Mutating a minibinder at the strand edges of its target

The starting design is a 63-residue minibinder that lays two of its strands against strands of its target, a gamma-butyrobetaine hydroxylase-like N-terminal domain-containing protein from Pseudomonadota. Every structure and binding change here is a computer prediction, not a measurement.

Target: MAGLTKDTPLPTAITLHQKSRVLEIAFDDGRSFSLPYEYLRVYSPSAEVRGHGPGQEKLQANKRDVAVERVEPVGSYALKPVFSDGHDSGLYSWDYLHELGMNYETWWADYLAKLDAAGLSRDPQPPSAAPSGSGCGSGSCGCKS

Starting binder: GRLTFRGPFWVEFKNDEDFRLRFRRGRIEVPYSEDARIYVRDGFTVIRTKYYTIRNRLVRPPQ

Here is the predicted structure of the unmutated complex.
Amino acid sequence: MAGLTKDTPLPTAITLHQKSRVLEIAFDDGRSFSLPYEYLRVYSPSAEVRGHGPGQEKLQANKRDVAVERVEPVGSYALKPVFSDGHDSGLYSWDYLHELGMNYETWWADYLAKLDAAGLSRDPQPPSAAPSGSGCGSGSCGCKS
Amino acid sequence: GRLTFRGPFWVEFKNDEDFRLRFRRGRIEVPYSEDARIYVRDGFTVIRTKYYTIRNRLVRPPQ
């Protein structure tokens, strides 16, 4: 986050909307944003998503239904959500949450374009449509036991 | 009433009700829950409601 060190807007309220899966955040600059949990998840600031530098970002797919199961405010500067897919390594500073909000339209469109280019989907993988590598027990298979 | 936290805590959600944090002067406020049960377990103050569980690690008060 370039250029927002001394005048970083600070949150006044955060609401976790569990049914709609949206984090609502209000800042002391008068702005507020509604950030879908999926958007937070796919733009997580963790190394698991960003990699070790520019150009190493890992495209996150299948996150449409991700939920937030836990939340931890960290110091006076960040929030750490624990997502239902087990991802808990993203530390969302207040300035990053503001940046996510200010850039939502552009970054969301970019994400969807990247998914489309990769042939990937926002939807969860259906369990019954998964390739049956464990299908040994569904027929008279020749598994050794 | 309100629950006010200075030190580290985290919230585990039990259902799909909205949950709100308010930020005031370096403190975090959580709205009062009339059914709150408070006890100590494994070095944490535990606050349980039908909507959430909060675990707050005991820290020294500011001087």
């Amino acid at each position: 986050m370039a250029g927002l060190t001394k005048d970083t807007p600070l949150p006044t309220a955060i609401t976790l909307h569990q049914k709609s899966r949206v984090l609502e955040i209000a800042f002391d600059d008068g702005r507020s944003f509604s950030l879908p949990y999926e958007y937070l998840r796919v733009y997580s600031p963790s190394a698991e998503v960003r990699g070790h530098g520019p150009g190493q970002e890992k495209l996150q797919a299948n996150k449409r239904d991700v939920a937030v199961e836990r939340v931890e405010p960290v110091g006076s500067y960040a929030l750490k959500p624990v997502f239902s897919d087990g991802h808990d390594s993203g530390l969302y500073s207040w300035d990053y949450l503001h940046e996510l909000g200010m850039n939502y339209e552009t970054w969301w469109a970019d994400y969807l374009a990247k998914l489309d280019a990769a042939g990937l989907s926002r939807d969860p993988q259906p369990p019954s449509a998964a390739p049956s590598g464990s299908g040994c027990g569904s027929g008279s298979c020749g598994c050794k036991s | 009433g309100r629950l006010t936290f200075r030190g580290p805590f985290w919230v585990e959600f039990k259902n799909d009700e909205d949950f709100r944090l308010r930020f005031r002067r370096g403190r975090i406020e959580v709205p009062y829950s009339e059914d709150a049960r408070i006890y100590v377990r494994d070095g944490f103050t535990v606050i349980r409601t039908k909507y959430y569980t909060i675990r707050n690690r005991l820290v020294r008060p500011p001087q």

Along one strand, binder Val11 and Phe13 form backbone hydrogen bonds with target Val71 and Glu69. Along the other, binder Phe19, Leu21 and Phe23 pair with target Leu16, Ile14 and Thr12. All mutations are in the binder, and each variant is compared with its parent sequence, the best design up to that point.

The Val11→Asp, Asp16→Trp and Leu21→Phe variant loses much of the parent's predicted binding strength. It has no reliable bound structure, so only the old contacts offer clues. Binder Val11 rests on target Val71, where burying a charged aspartate is probably costly, though the two bulkier replacements may contribute.

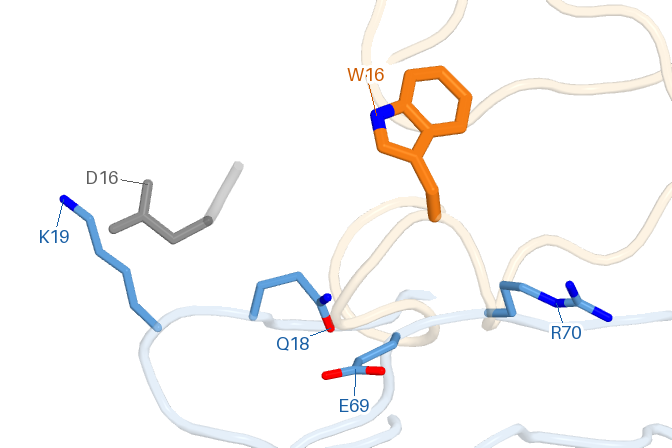
Asp16→Trp overlaid on the parent's pose near target Gln18 and Lys19, with the old side chain gray, the new one orange and target residues blue. These views use one predicted model apiece and draw its polar contacts as dashes; a bond that most other predictions lack is treated as absent in the text.

Together, Phe13→Leu, Phe19→Asp and Leu21→Phe are predicted to reduce affinity sharply. The parent's Phe13 lies against target Gln18 and the stretch from Val68 to Val71, while its Phe19 covers target Leu16. Removing both rings, and replacing one with a charge, may explain why no convincing complex emerges.

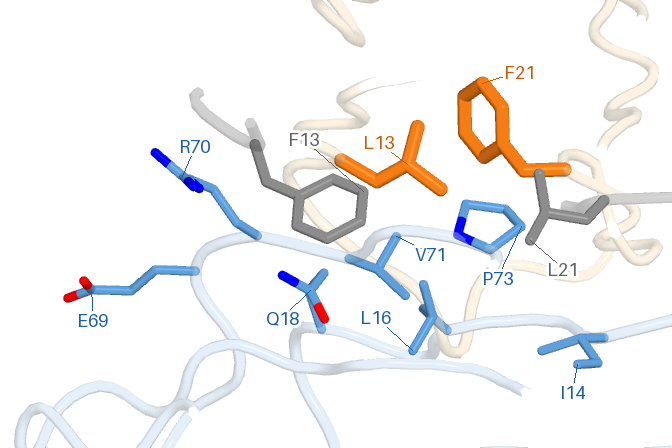
Phe13→Leu and Leu21→Phe on the parent's pose, with target Ile14, Gln18 and Val71.

For Glu12→Trp, the model expects binding to hold. Tryptophan leans on target Arg70 just as glutamate does, and binder Trp10 gains a hydrogen bond to target Glu72. An acid seems dispensable here, but without a clear gain the parent sequence stays.

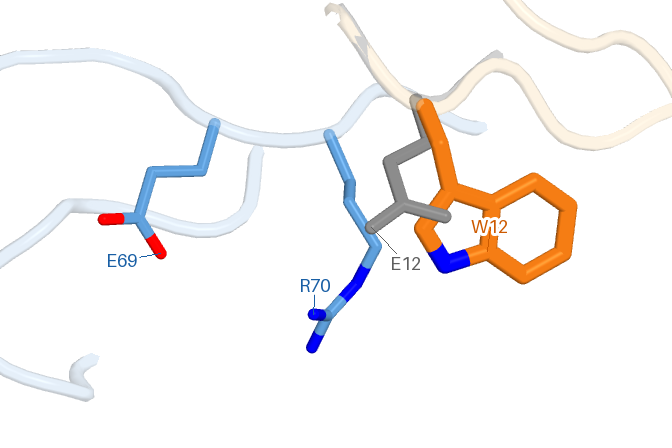
Glu12→Trp beside target Glu69 and Arg70.

The combination of Glu12→Gln, Leu21→Phe, Pro31→Glu and Pro61→Arg is predicted to be neutral for binding. The glutamine hydrogen bonds to the backbone of target Glu69, and the phenylalanine reaches target Ile14 and Pro73, while binder Asp18 loses its contact with target Thr15. Binder positions 31 and 61 make no lasting target contact. None of these mutations is kept.

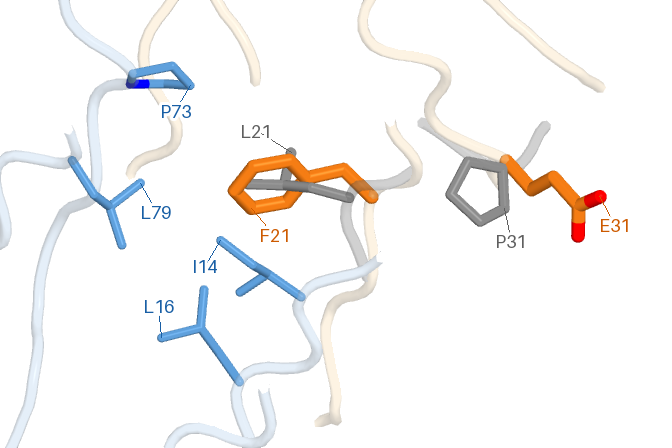
Leu21→Phe and Pro31→Glu, shown with target Ile14, Pro73 and Leu79.

With Phe9→Asn, Glu12→Trp and Arg20→Met, the modelled interaction is far weaker than the parent's, and the binder cannot be placed with confidence. Since Glu12→Trp is tolerated alone, suspicion falls on the other two mutations. They remove a ring that sits on target Pro73 and an arginine that hydrogen bonds to target Thr15.

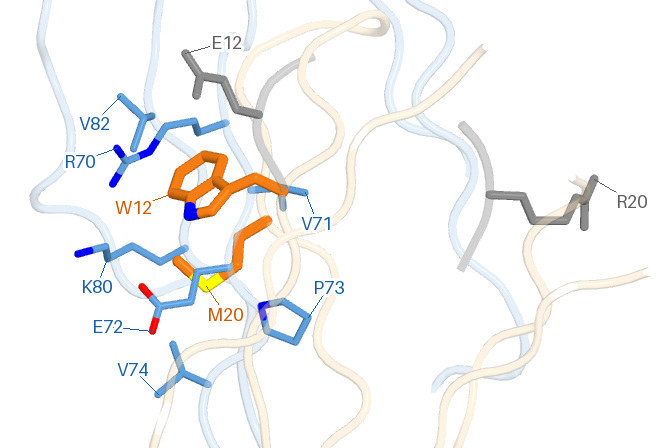
Arg20→Met and Glu12→Trp on the parent's pose, with target Arg70, Glu72 and Pro73.

Glu12→Gln, Phe13→Leu, Asp16→Pro and Phe19→Leu are predicted to lower affinity greatly, and no dependable pose results. Both phenylalanine sites stay hydrophobic this time, which hints that leucine is too small or the wrong shape to cover target Val71 and Leu16. With four simultaneous changes, that remains an inference.

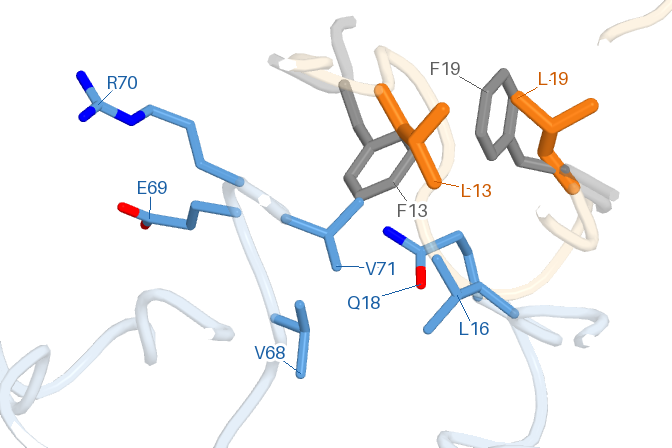
Phe13→Leu and Phe19→Leu on the parent's pose, near target Leu16, Gln18 and Val71.

For Val11→Gln alone, the model expects binding to fall steeply. Valine favors a strand conformation and provides a compact, nonpolar partner for target Val71, right where the backbones pair. Glutamine is longer and polar, and probably disrupts that fit, although there is no trustworthy structure to inspect.

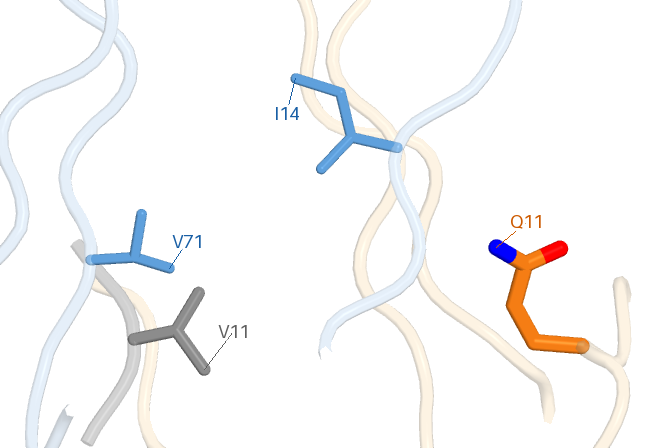
Val11→Gln on the parent's pose, with target Ile14 and Val71.

Applied together, Glu12→Ala, Asp16→Leu and Asn56→Gln are predicted to be neutral for binding. Alanine only grazes target Glu69 and Arg70, leucine takes over the aspartate's contacts with target Gln18 and Lys19, and binder position 56 stays out of the interface. Binder positions 12 and 16 appear forgiving. The starting design remains the parent sequence.

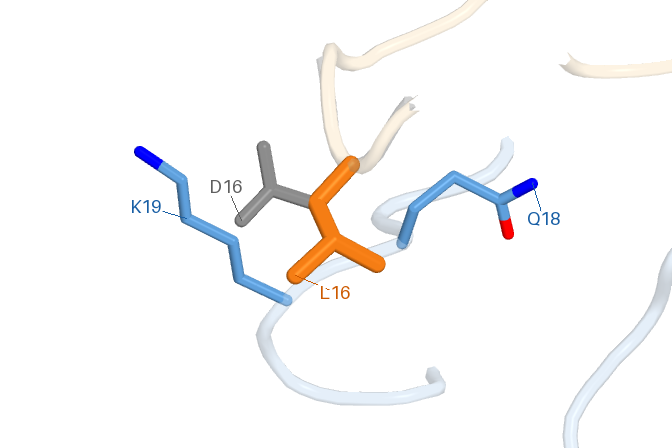
Asp16→Leu next to target Gln18 and Lys19.

The interaction made by the Leu21→Met variant gains predicted strength over the parent. Both residues form a backbone hydrogen bond with target Ile14, but methionine also packs against it. Its flexible, unbranched side chain plausibly settles where the forked leucine cannot. This variant becomes the parent sequence.

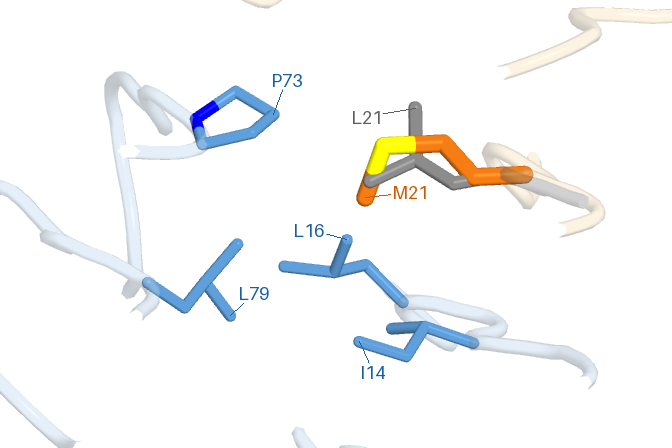
Leu21→Met among target Ile14, Leu16, Pro73 and Leu79.

Compared with this new parent, Phe13→Pro, Asp16→Pro, Phe19→Leu and Met21→Phe are predicted to cut affinity severely. The bound arrangement is uncertain, but chemistry suggests a cause. Proline at binder position 13 removes a broad aromatic contact, and with no amide hydrogen it is poorly suited to strand pairing with target Glu69.

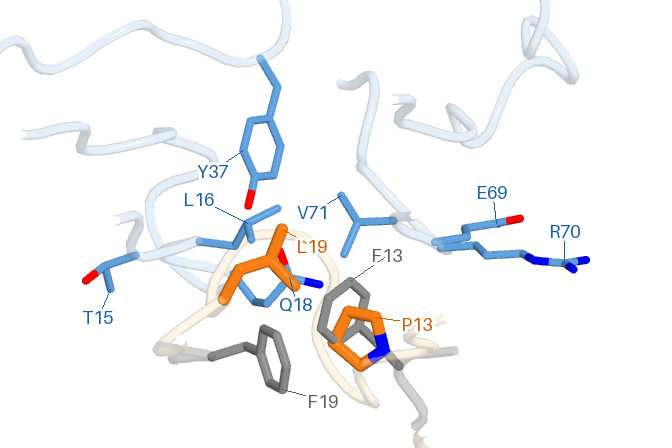
Phe13→Pro and Phe19→Leu on the parent's pose, near target Leu16, Glu69 and Val71.

For Trp10→Glu, Asp18→His, Phe19→Gln and Arg20→Leu, the model expects a large drop in binding and finds no credible complex. In the parent, the tryptophan lies across target Arg70 and Glu72, and the other three residues engage target Thr15, Leu16 and His17. Swapping an aromatic residue for a polar one on each strand may loosen both at once.

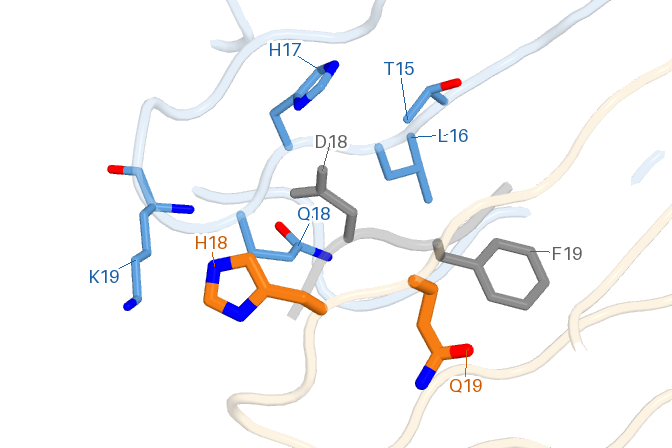
Asp18→His and Phe19→Gln with target Thr15, Leu16 and His17.

The set Glu12→Asp, Asp16→Pro, Glu17→Val and Arg27→Val is predicted to benefit binding. The shorter acid keeps the salt bridge that the current parent makes with target Arg70, and proline keeps the contacts with target Gln18 and Lys19. Neither valine engages the target much, and some packing on target Val68 and Thr15 is lost, so contacts do not explain the gain. Proline may help by stiffening its loop. All four mutations carry forward.

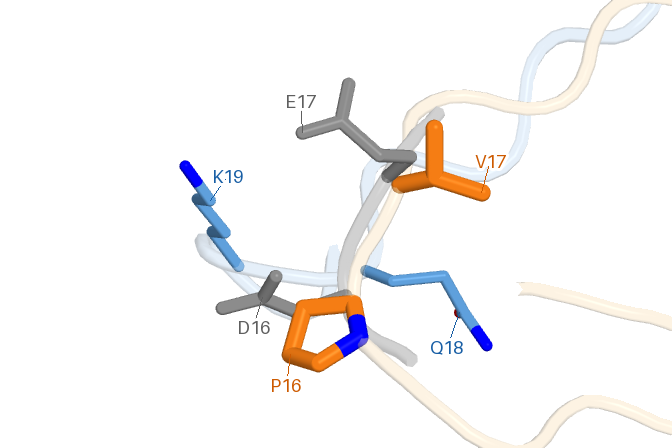
Asp16→Pro and Glu17→Val beside target Gln18 and Lys19.

The variant with Asp12→Glu, Pro16→Asp, Val17→Glu and Met21→Leu loses a great deal of computed binding strength. The salt bridge to target Arg70 disappears, as does the methionine's packing against target Ile14. This is the starting sequence with only Arg27→Val retained, so that mutation alone seems unable to account for the progress.

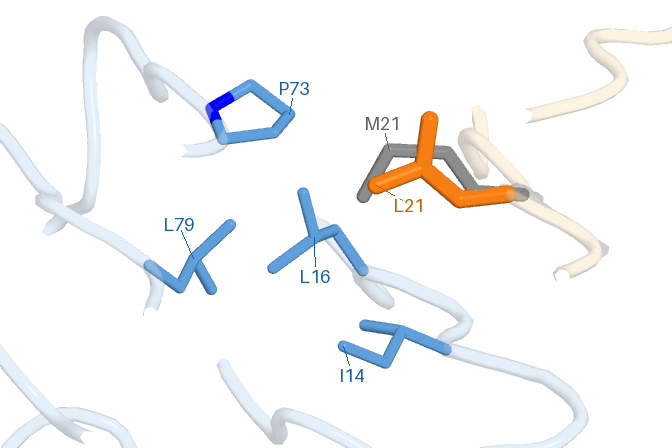
Met21→Leu among target Ile14, Leu16, Pro73 and Leu79.

Phe13→Ile, Met21→Phe and Pro31→Glu are predicted to reduce affinity far below the parent's. Isoleucine preserves the backbone hydrogen bond and still touches target Gln18, but gives up packing on target Glu69, Arg70 and Val71. Binder Phe21 reaches further than methionine, to target Pro73 and Leu79, while Glu31 stays off the target. The missing ring at binder position 13 is a likely cause, and the extra contacts elsewhere do not rescue the variant.

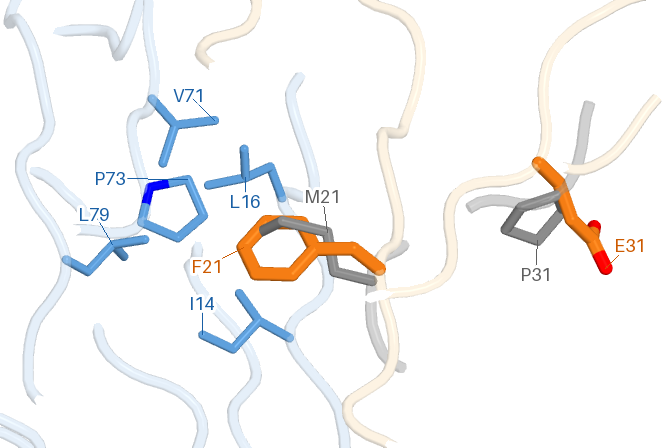
Met21→Phe and Pro31→Glu, shown with target Ile14, Pro73 and Leu79.

For Pro31→Asp, Arg48→Glu and Asn56→Gln, the model expects binding to rise. None of these positions touches the target consistently, before or after, though binder Arg20 regains its packing on target Thr15. The effect may be indirect, through the binder's fold or its more negative charge. All three mutations join the parent sequence.

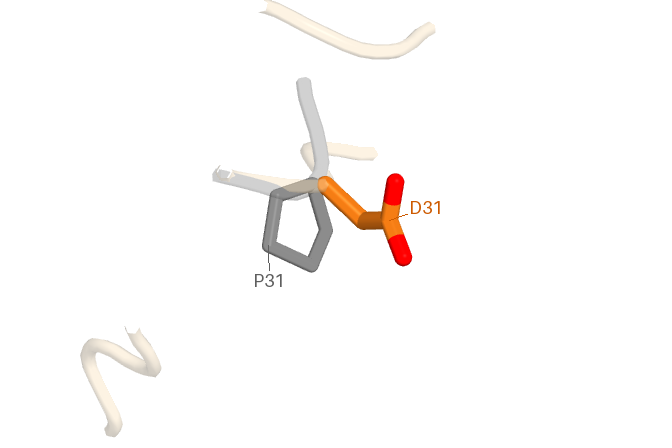
Pro31→Asp, with no target residue close enough to draw.

In combination, Asp12→Glu, Asp18→Ala and Phe23→Leu are predicted to be highly detrimental to binding. Glutamate fails to keep the salt bridge with target Arg70, and alanine loses the hydrogen bond to target His17. Leucine touches the same target residues as phenylalanine, Pro11 through Ile14 and Trp94, but may fill the space less well. Any of these could matter, and a new backbone hydrogen bond between binder Val17 and target Gln18 does not compensate.

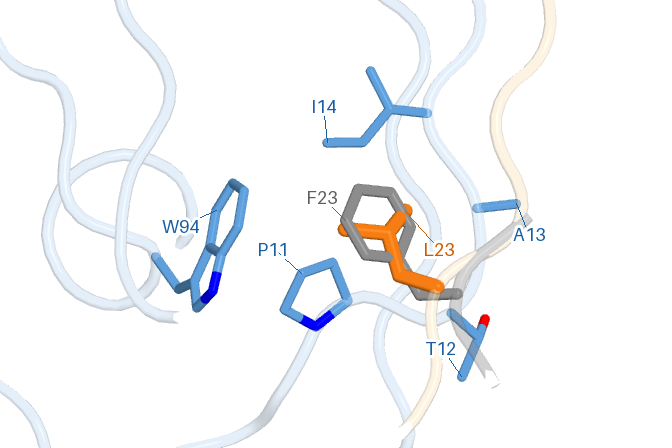
Phe23→Leu against target Pro11, Thr12, Ala13, Ile14 and Trp94.

The Pro62→Gln variant keeps the predicted binding strength of the parent. This fits its location in a loop near the binder's C-terminus, where neither residue holds on to the target. The mutation is not adopted.

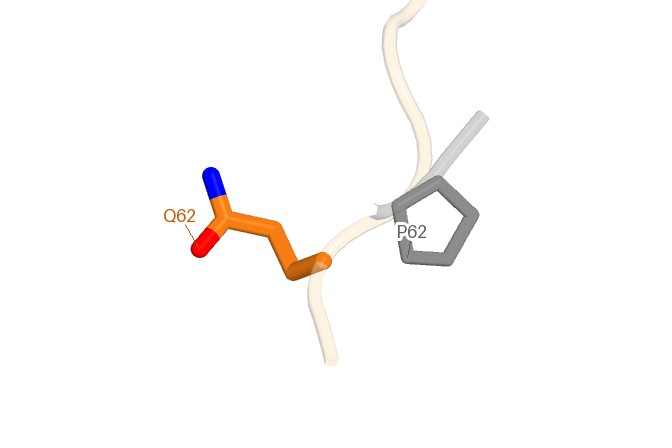
Pro62→Gln, with the parent overlaid on the variant's pose and no target residue near enough to show.

The best design overall carries Glu12→Asp, Asp16→Pro, Glu17→Val, Leu21→Met, Arg27→Val, Pro31→Asp, Arg48→Glu and Asn56→Gln. It is predicted to bind far better than the starting design, with a confidently modelled interface.

Final binder: GRLTFRGPFWVDFKNPVDFRMRFRRGVIEVDYSEDARIYVRDGFTVIETKYYTIRQRLVRPPQ

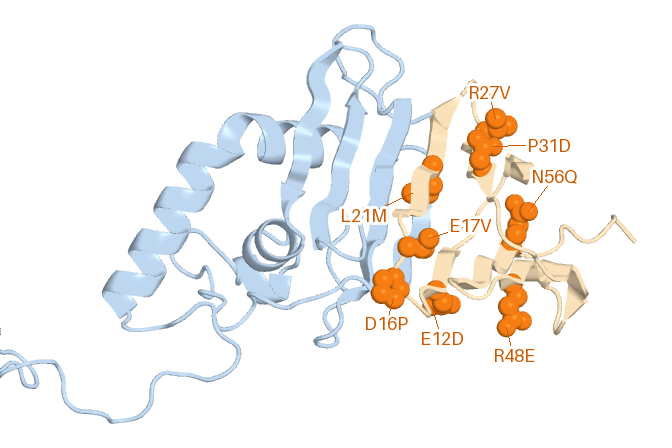
The final complex, with the target pale blue, the binder pale orange and side chains that differ from the start as orange spheres.

Against this target, the predictions favor two backbone-paired strands supported by nonpolar side chains. The clearest evidence, from single mutations, supports a compact valine at binder position 11 against target Val71 and methionine over leucine at 21 against target Ile14. Combined mutations suggest keeping aromatic rings at binder positions 13, 19 and 23, facing target Val71, Leu16 and Trp94 respectively, and at 9 and 10, over target Pro73 and Glu72.

Around that core, the favored design pairs binder Asp12 with target Arg70, Asp18 with target His17 and Arg20 with target Thr15. Binder positions 12 and 16 accept varied side chains in the starting design, making them reasonable places to explore. The predictions argue against polar or charged residues at the nonpolar sites, smaller replacements for the interface rings, and proline within a pairing strand, even though it is accommodated in the neighboring loop.